# Side-chain requirements of a minibinder against a bacterial deaminase

The starting design was a 65-residue minibinder that laid two helices against its target, a bacterial CMP/dCMP-type deaminase domain-containing protein.

Target sequence: MVSDEIISIILQLQHEAIASGNPPFAAVLIADGKVISSSCNKSRSTGDPLQHAEMLTIRSAIENHGSEILLKAHLISSNEPCPMCIGACIWSGIREVTYFLPQEQVAAIRGWGKFMSAHNIAAADDSGILVHGPIEHDGMRKMHQDFWTAERNYSIRIEDQGIPR

Starting design: SEENEKLIKLIKEAIAVLEELAEELEEAVDEGDSFRAEDIISEIYGIIAFLAMVLNRLKKNLKKQ

Structure prediction before any mutation:
């Protein structure tokens, strides 16, 4: 079960992503009962397609605490981790992952996307990494609903006026 | 080994997903939807990075045998 404090941090990070022009993906790492790192998606604002919330959160934890802290860390993500991110958890030694929105829910909202199951990837790993989810959360889903709807409407208006995105 | 069989299955699944994402990318490019195209490219990069990780793990396992 994820605490209300952690949920509040994730929601705030989703807002920060949107405010910076990024899709509302957010992640938190917990070790020794406290948040040791957190981030939101920055892929659009930086032009770096690898700057997923999970990747940034893992990198920051290593930078500030050293890589060994990951052996006892729990990653909590607003969304089911993509293959890169779950692989990064496995490679870095993270053994517990919890996520809220499944990838198929976001794909349905935005109208595109194909995905690999984080559970299937984890099951293939002998380390015994545990993936918990999905966890229903109306507020996190609404962030995606609002973001992708606004994106579609803005894109249509810009194309109708001949202005590039 | 059982792990290697699972890793190969993941490689095949990733290739199938990449093919589908490439079709979605073609649609986005044809429609001039630059944001969607960029987001799809980001997801393709993520699967490529995952494939590199899986291949490295498989190579490491084969040296142990």
């Amino acid at each position: 079960m994820v605490s209300d404090e952690i949920i509040s941090i994730i929601l705030q990070l989703q807002h920060e992503a949107i405010a910076s022009g990024n899709p509302p993906f957010a992640a938190v790492l917990i070790a020794d009962g406290k948040v040791i790192s957190s981030s939101c998606n920055k892929s659009r604002s930086t032009g770096d397609p690898l700057q997923h919330a999970e990747m940034l959160t893992i990198r920051s934890a290593i930078e500030n605490h050293g890589s060994e802290i990951l052996l006892k860390a729990h990653l909590i993500s607003s969304n089911e981790p993509c293959p890169m991110c779950i692989g990064a958890c496995i490679w870095s030694g993270i053994r517990e992952v919890t996520y809220f929105l499944p990838q198929e829910q976001v794909a349905a909202i935005r109208g595109w996307g194909k995905f690999m199951s984080a559970h299937n990837i984890a099951a293939a790993d002998d380390s015994g990494i545990l993936v918990h989810g999905p966890i229903e959360h109306d507020g996190m889903r609404k962030m995606h609903q609002d973001f992708w709807t606004a994106e579609r409407n803005y894109s249509i208006r810009i194309e109708d006026q001949g202005i590039p995105r | 080994s059982e792990e290697n069989e699972k890793l190969i299955k993941l490689i095949k699944e990733a290739i199938a997903v990449l093919e589908e994402l490439a079709e979605e990318l073609e649609e986005a490019v044809d429609e001039g939807d630059s944001f969607r195209a960029e987001d799809i490219i980001s997801e393709i990069y993520g699967i490529i990075a995952f494939l590199a990780m899986v291949l490295n793990r498989l190579k490491k396992n084969l040296k142990k045998q």

Helix 1 of the binder ran along the target's W112–M116 loop and reached target I121, A124 and D126. Helix 2 set I47, A49, F50 and M53 against a hydrophobic target surface around P83, M84 and W91, while its D39, E43 and R57 formed salt bridges with target R44, R110 and D125, respectively.

All structures and binding outcomes here were predicted computationally, and none was measured. Each mutant was compared with the parent sequence, the best design at that point, and every edit refers to a binder position.

## 1. F50->Y

This edit added a hydroxyl to F50, which lay in helix 2 against target P83, M116 and I121. Predicted affinity was essentially unchanged, and the parent sequence was retained. Y50 kept the same partners, suggesting that the site accommodated the hydroxyl without profiting from it.

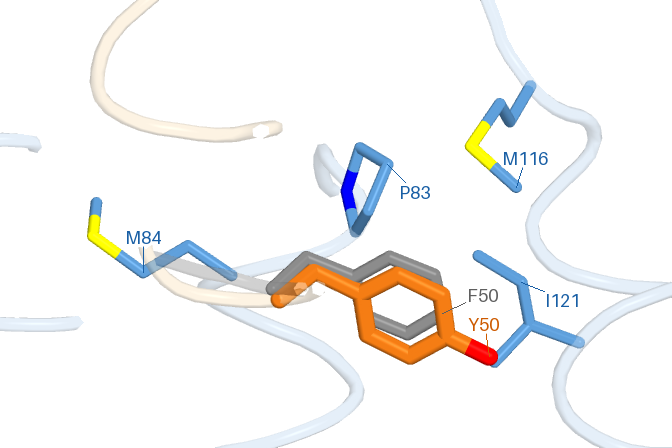
F50->Y is shown with the old side chain gray, the new one orange and target P83, M84, M116 and I121 blue. Here and below, any dashes link polar atoms that lie close in one sampled model; only those that persist from model to model count as bonds in the text.

## 2. F50->M

The same ring, between target P83, M116 and I121, was replaced by a flexible thioether chain. This mutant was expected to be a weaker binder. M50 still met target P83 and M116 but lost I121, so methionine probably filled the site less well than an aromatic ring.

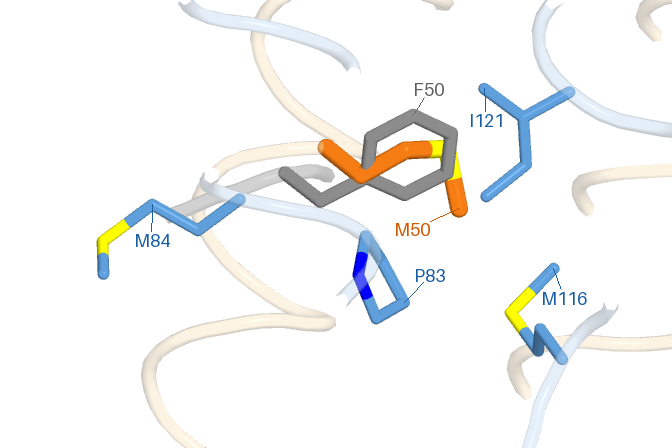
F50->M is shown with target P83, M84, M116 and I121.

## 3. L10->R, D39->E and E43->Q

In helix 1, L10 touched target M116, I121 and A124. In helix 2, D39 and E43 rested on target W112 and paired with target R44 and R110, respectively. Predicted affinity decreased sharply, and the binder could not be placed reliably. A charge on a hydrophobic patch or disturbed salt bridges could have been responsible, but the effects were not separable.

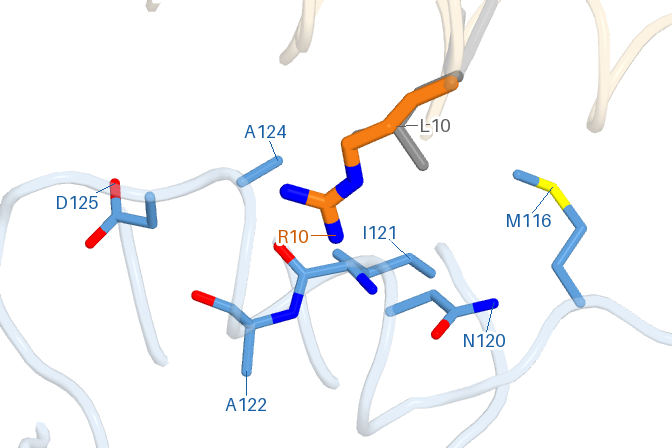
L10->R is overlaid on the parent's pose near target M116, I121 and A124.

## 4. E43->W

Here a bulky indole replaced the binder carboxylate that paired with target R110 beside W112. The result was expected to be a much weaker binder, and no dependable pose emerged. Loss of the charge, crowding of the target loop, or both may have caused the decline.

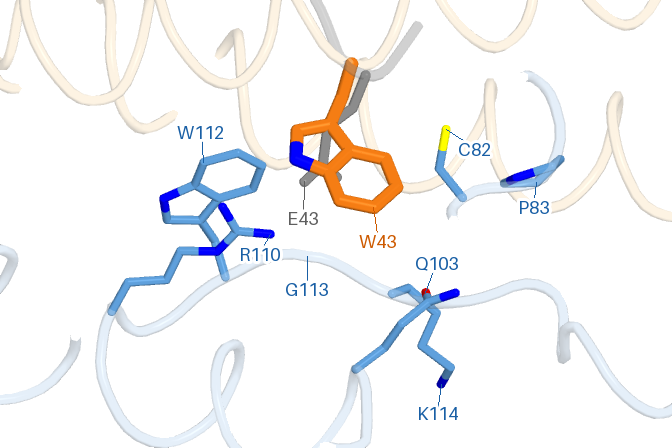
E43->W is shown with target P83, R110, W112 and K114.

## 5. L10->P, A49->E and R57->Q

Binder L10 contacted target M116, I121 and A124, while in helix 2 A49 touched target M84 and R57 paired with target D125. Predicted affinity stayed about level, and the edits were not kept.

P10 only grazed target M116, Q57 had no stable partner, and E49 lay against target L50 and M84. New contacts, including a salt bridge from binder K6 to target D126, may have offset the losses.

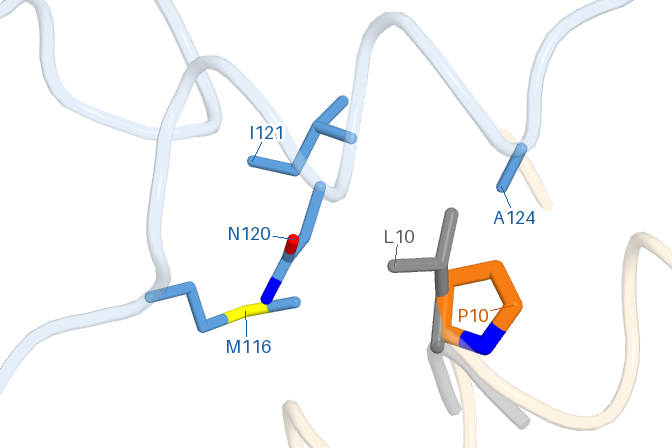
L10->P is shown with target M116, N120, I121 and A124.

## 6. L10->F

The binder leucine facing target M116, I121 and A124 was enlarged to phenylalanine. Predicted affinity decreased. F10 exchanged target M116 for N120, and packing was lost at binder E3 and E24. Since the proline mutant had shed contacts here without net cost, the likelier problem was a bulky ring shifting helix 1.

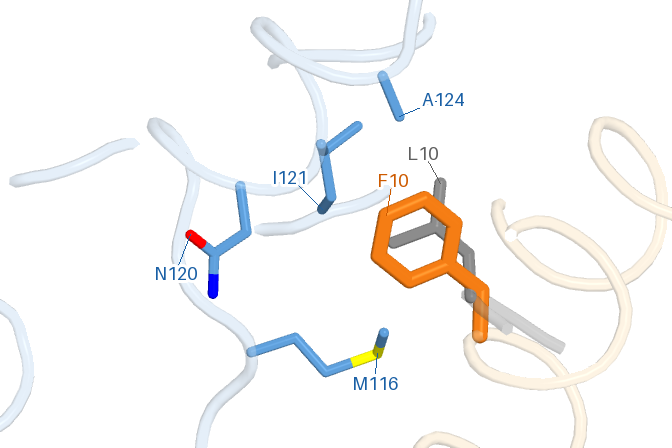
L10->F is shown with target M116, N120, I121 and A124.

## 7. S42->T, Y45->L and R57->P

In helix 2, S42 hydrogen-bonded to target H52 and the backbone of target P49, Y45 leaned on that proline, and R57 paired with target D125. The mutant was expected to be a far weaker binder and had no reliable pose. Proline may have distorted helix 2, or the other edits may have spoiled the fit around target P49.

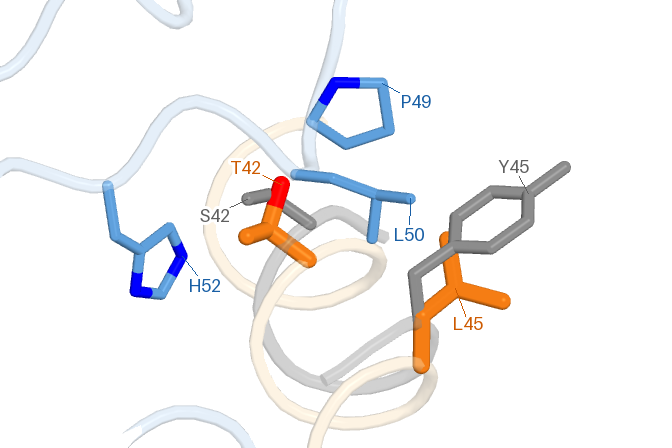
S42->T and Y45->L are shown with target P49, L50 and H52.

## 8. E24->Q

In helix 1, E24 lay along target W112–K114, forming a hydrogen bond to the G113 backbone and a salt bridge with K114. With the amide in its place, predicted affinity increased, and this mutant became the parent sequence.

Q24 gave up the salt bridge but kept the hydrogen bond, and binder L21 gained contact with target G113. A neutral amide, which can both donate and accept hydrogen bonds and is easier to desolvate, may have suited this backbone better.

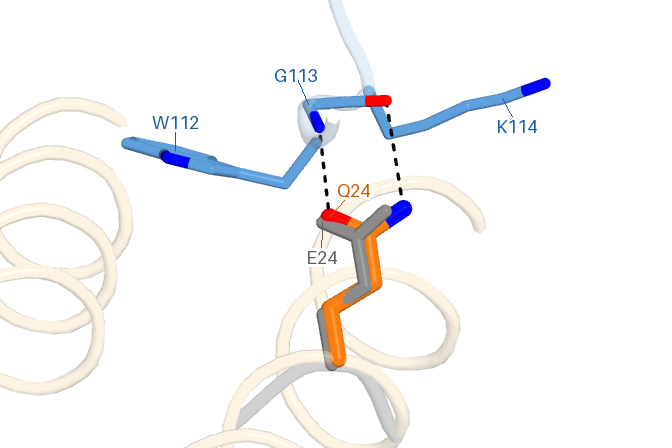
E24->Q is shown with target W112, G113 and K114.

## 9. L21->D, Y45->F and F50->Y

Binder L21 covered target G113 and K114, binder Y45 met target P49, and binder F50 sat among target P83, W91, M116 and I121. A large decrease in predicted affinity followed, leaving the pose uncertain. F50->Y alone had been neutral earlier, which cast suspicion on the new charge at position 21 or the missing hydroxyl at 45.

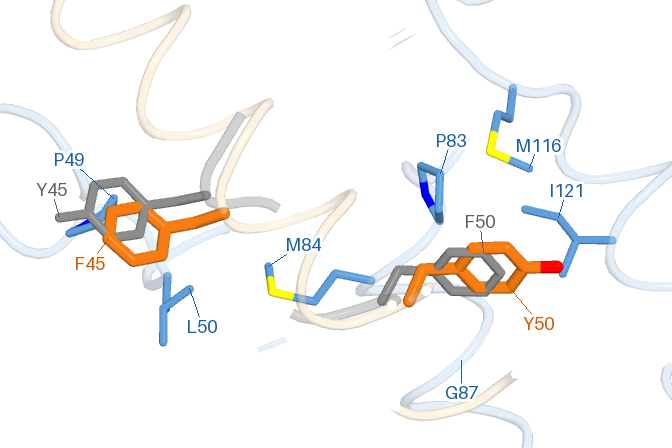
F50->Y and Y45->F are shown with target P49, L50, P83, M116 and I121.

## 10. R36->W

R36, early in helix 2, rested against target W112. Substituting tryptophan gave what was expected to be a weaker binder. W36 touched the same residue, so the contacts did not explain the loss.

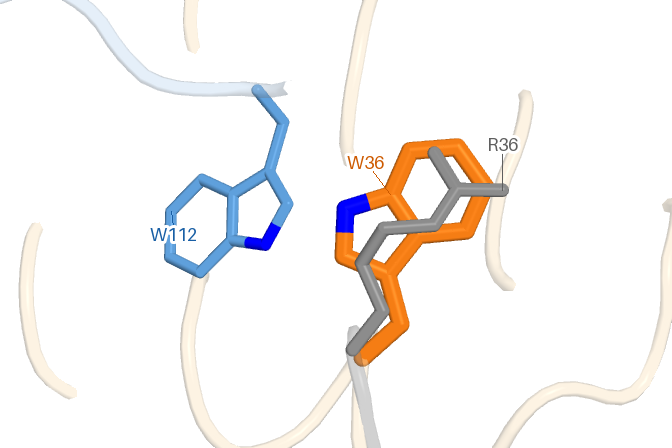
R36->W is shown with target W112.

## 11. E31->D

This edit shortened E31, a helix 1 residue that only brushed target E159. Predicted affinity hardly moved, and the parent sequence stood. D31 remained just as marginal, consistent with a position at the edge of the interface.

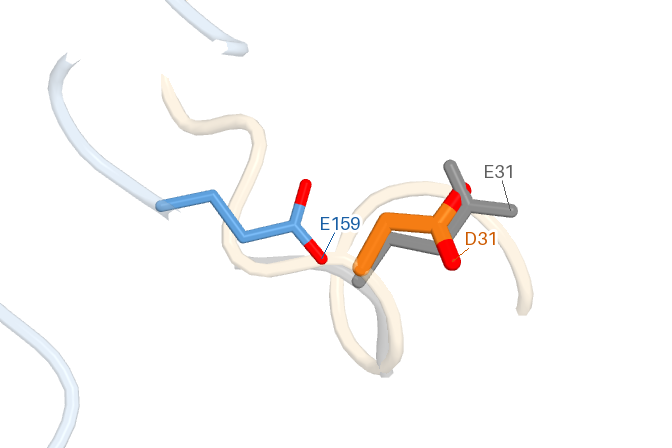
E31->D is shown with target E159.

## 12. F50->I

A β-branched side chain replaced the binder ring lodged among target P83, W91, M116 and I121. Predicted affinity decreased steeply, with no trustworthy placement of the binder. Isoleucine probably lacked the reach and flat face that phenylalanine and tyrosine shared.

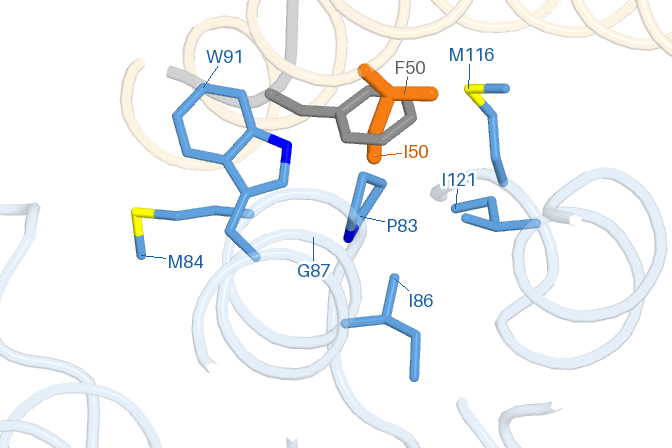
F50->I is shown with target P83, M84, W91, M116 and I121.

## 13. I47->K

I47, in the middle of helix 2, lay against target P83. The lysine mutant was expected to be a much weaker binder. K47 still reached that proline, so the contacts alone gave no explanation, although burying an unpaired charge on a hydrophobic surface would plausibly be costly.

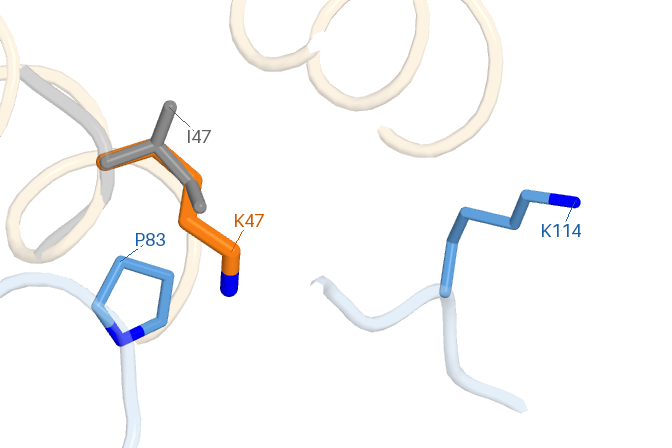
I47->K is shown with target P83 and K114.

## 14. L10->R, F35->E and E43->Q

In the parent sequence, L10 touched target I121 and A124, F35 touched target R44, E151 and Y154, and E43 paired with target R110 beside W112. Together the edits greatly decreased predicted affinity and left no reliable pose. Mutant 3 also carried L10->R and E43->Q, which suggested, without isolating either, that one or both were harmful.

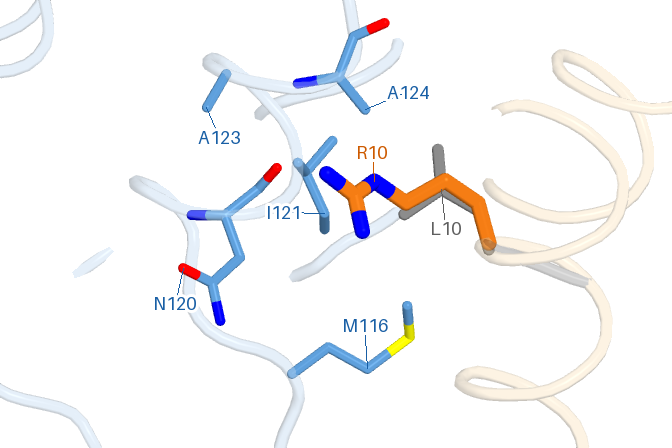
L10->R is overlaid on the parent's pose near target M116, I121 and A124.

## 15. E3->Y

Near the start of helix 1, E3 held its negative charge close to target D126. The tyrosine mutant was expected to be a stronger binder and became the parent sequence, retaining E24->Q.

Y3 lay against target D125 and D126 and hydrogen-bonded to the former. Binder V17 and V54 also gained contact with target M116 and W91, respectively. The edit probably helped by exchanging charge repulsion for a hydrogen bond and added packing.

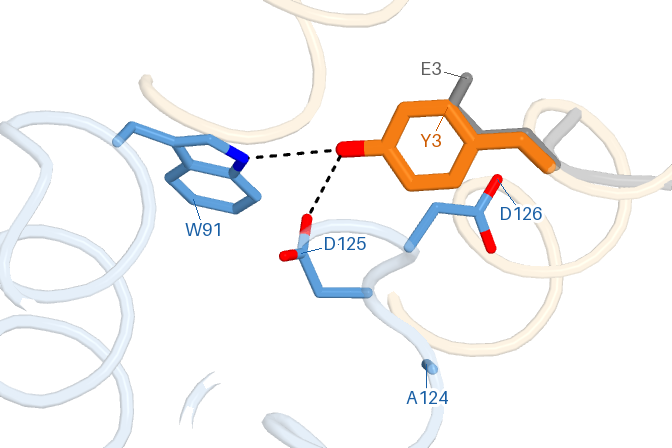
E3->Y is shown with target W91, A124, D125 and D126.

## 16. F35->Y

A hydroxyl was added to F35, which met target E151 and Y154 near the start of helix 2. There was no appreciable change in predicted affinity, and the edit was not carried forward. Y35 kept both neighbours, and its hydroxyl apparently added little.

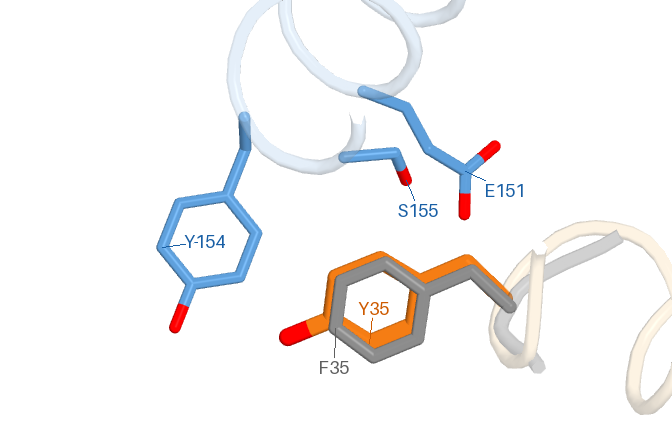
F35->Y is shown with target E151, Y154 and S155.

## 17. F50->L

Leucine took the place of the binder phenylalanine contacting target P83, W91, M116 and I121. Predicted affinity decreased by a wide margin. L50 lost target W91 while keeping the others, and binder M53 lost target M84. Taken with the methionine and isoleucine mutants, this implied that the site needed an aromatic shape as well as hydrophobicity.

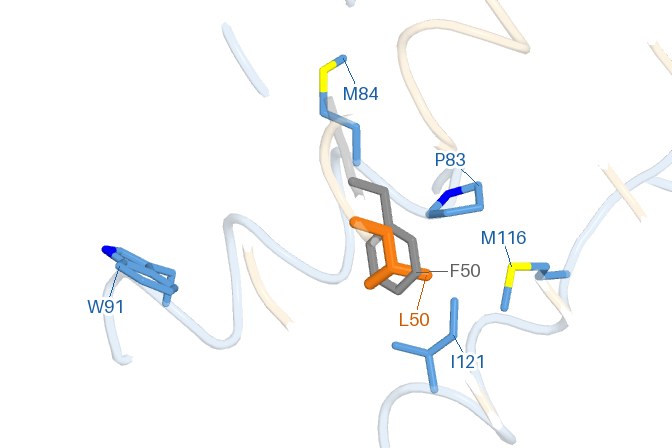
F50->L is shown with target P83, M84, W91, M116 and I121.

## 18. F35->Q, I40->V and G46->A

Along helix 2, F35 touched target E151 and Y154, I40 rested on target W112, and G46 scarcely reached target L50 and M84. Predicted affinity increased, and all three edits were kept.

Q35 lay against target R44 instead, V40 stayed on target W112, and A46 settled against target M84. Alanine may have filled a small gap and steadied the helix, but no edit could be credited individually.

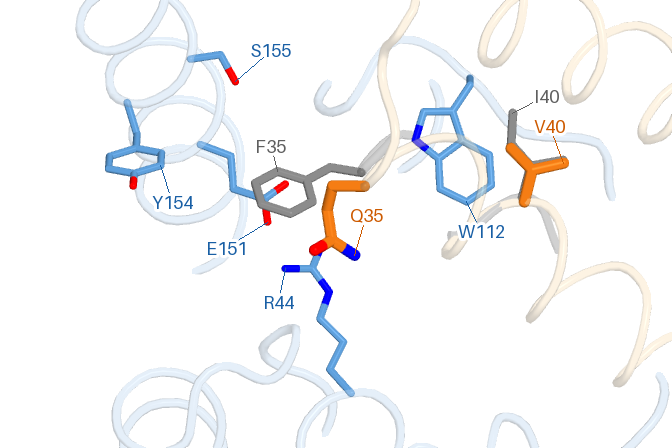
F35->Q and I40->V are shown with target R44, W112, E151 and Y154.

## The resulting design and the target's preferences

Mutant 18 was the best design overall, carrying E3->Y, E24->Q, F35->Q, I40->V and G46->A. It was expected to be a much stronger binder than the starting design, and its interface was predicted with confidence.

Final design: SEYNEKLIKLIKEAIAVLEELAEQLEEAVDEGDSQRAEDVISEIYAIIAFLAMVLNRLKKNLKKQ

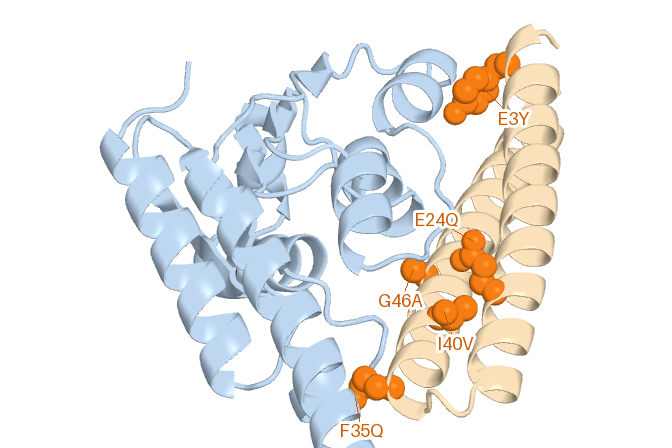
The final complex is shown with the target pale blue, the binder pale orange and side chains that differ from the start as orange spheres.

The predictions favored a hydrophobic core on helix 2, with binder A46, I47, F50, M53 and V54 covering target P83, M84 and W91. Binder position 50 called for an aromatic ring, either phenylalanine or tyrosine, and position 47 strongly preferred isoleucine to lysine. On helix 1, neutral hydrogen-bonding residues were favored over glutamate: tyrosine at 3, beside target D125 and D126, and glutamine at 24, against the backbone of target G113.

Around target W112, the predictions supported keeping binder R36 and E43, although the latter's salt bridge to target R110 was absent from the final model. Binder positions 31 and 35 tolerated some change. The edits to avoid were aliphatic replacements at 50, lysine at 47, and the bulky aromatics tried at 10, 36 and 43. Charges at 10 and 21 also appeared unfavorable, but were tested only alongside other edits.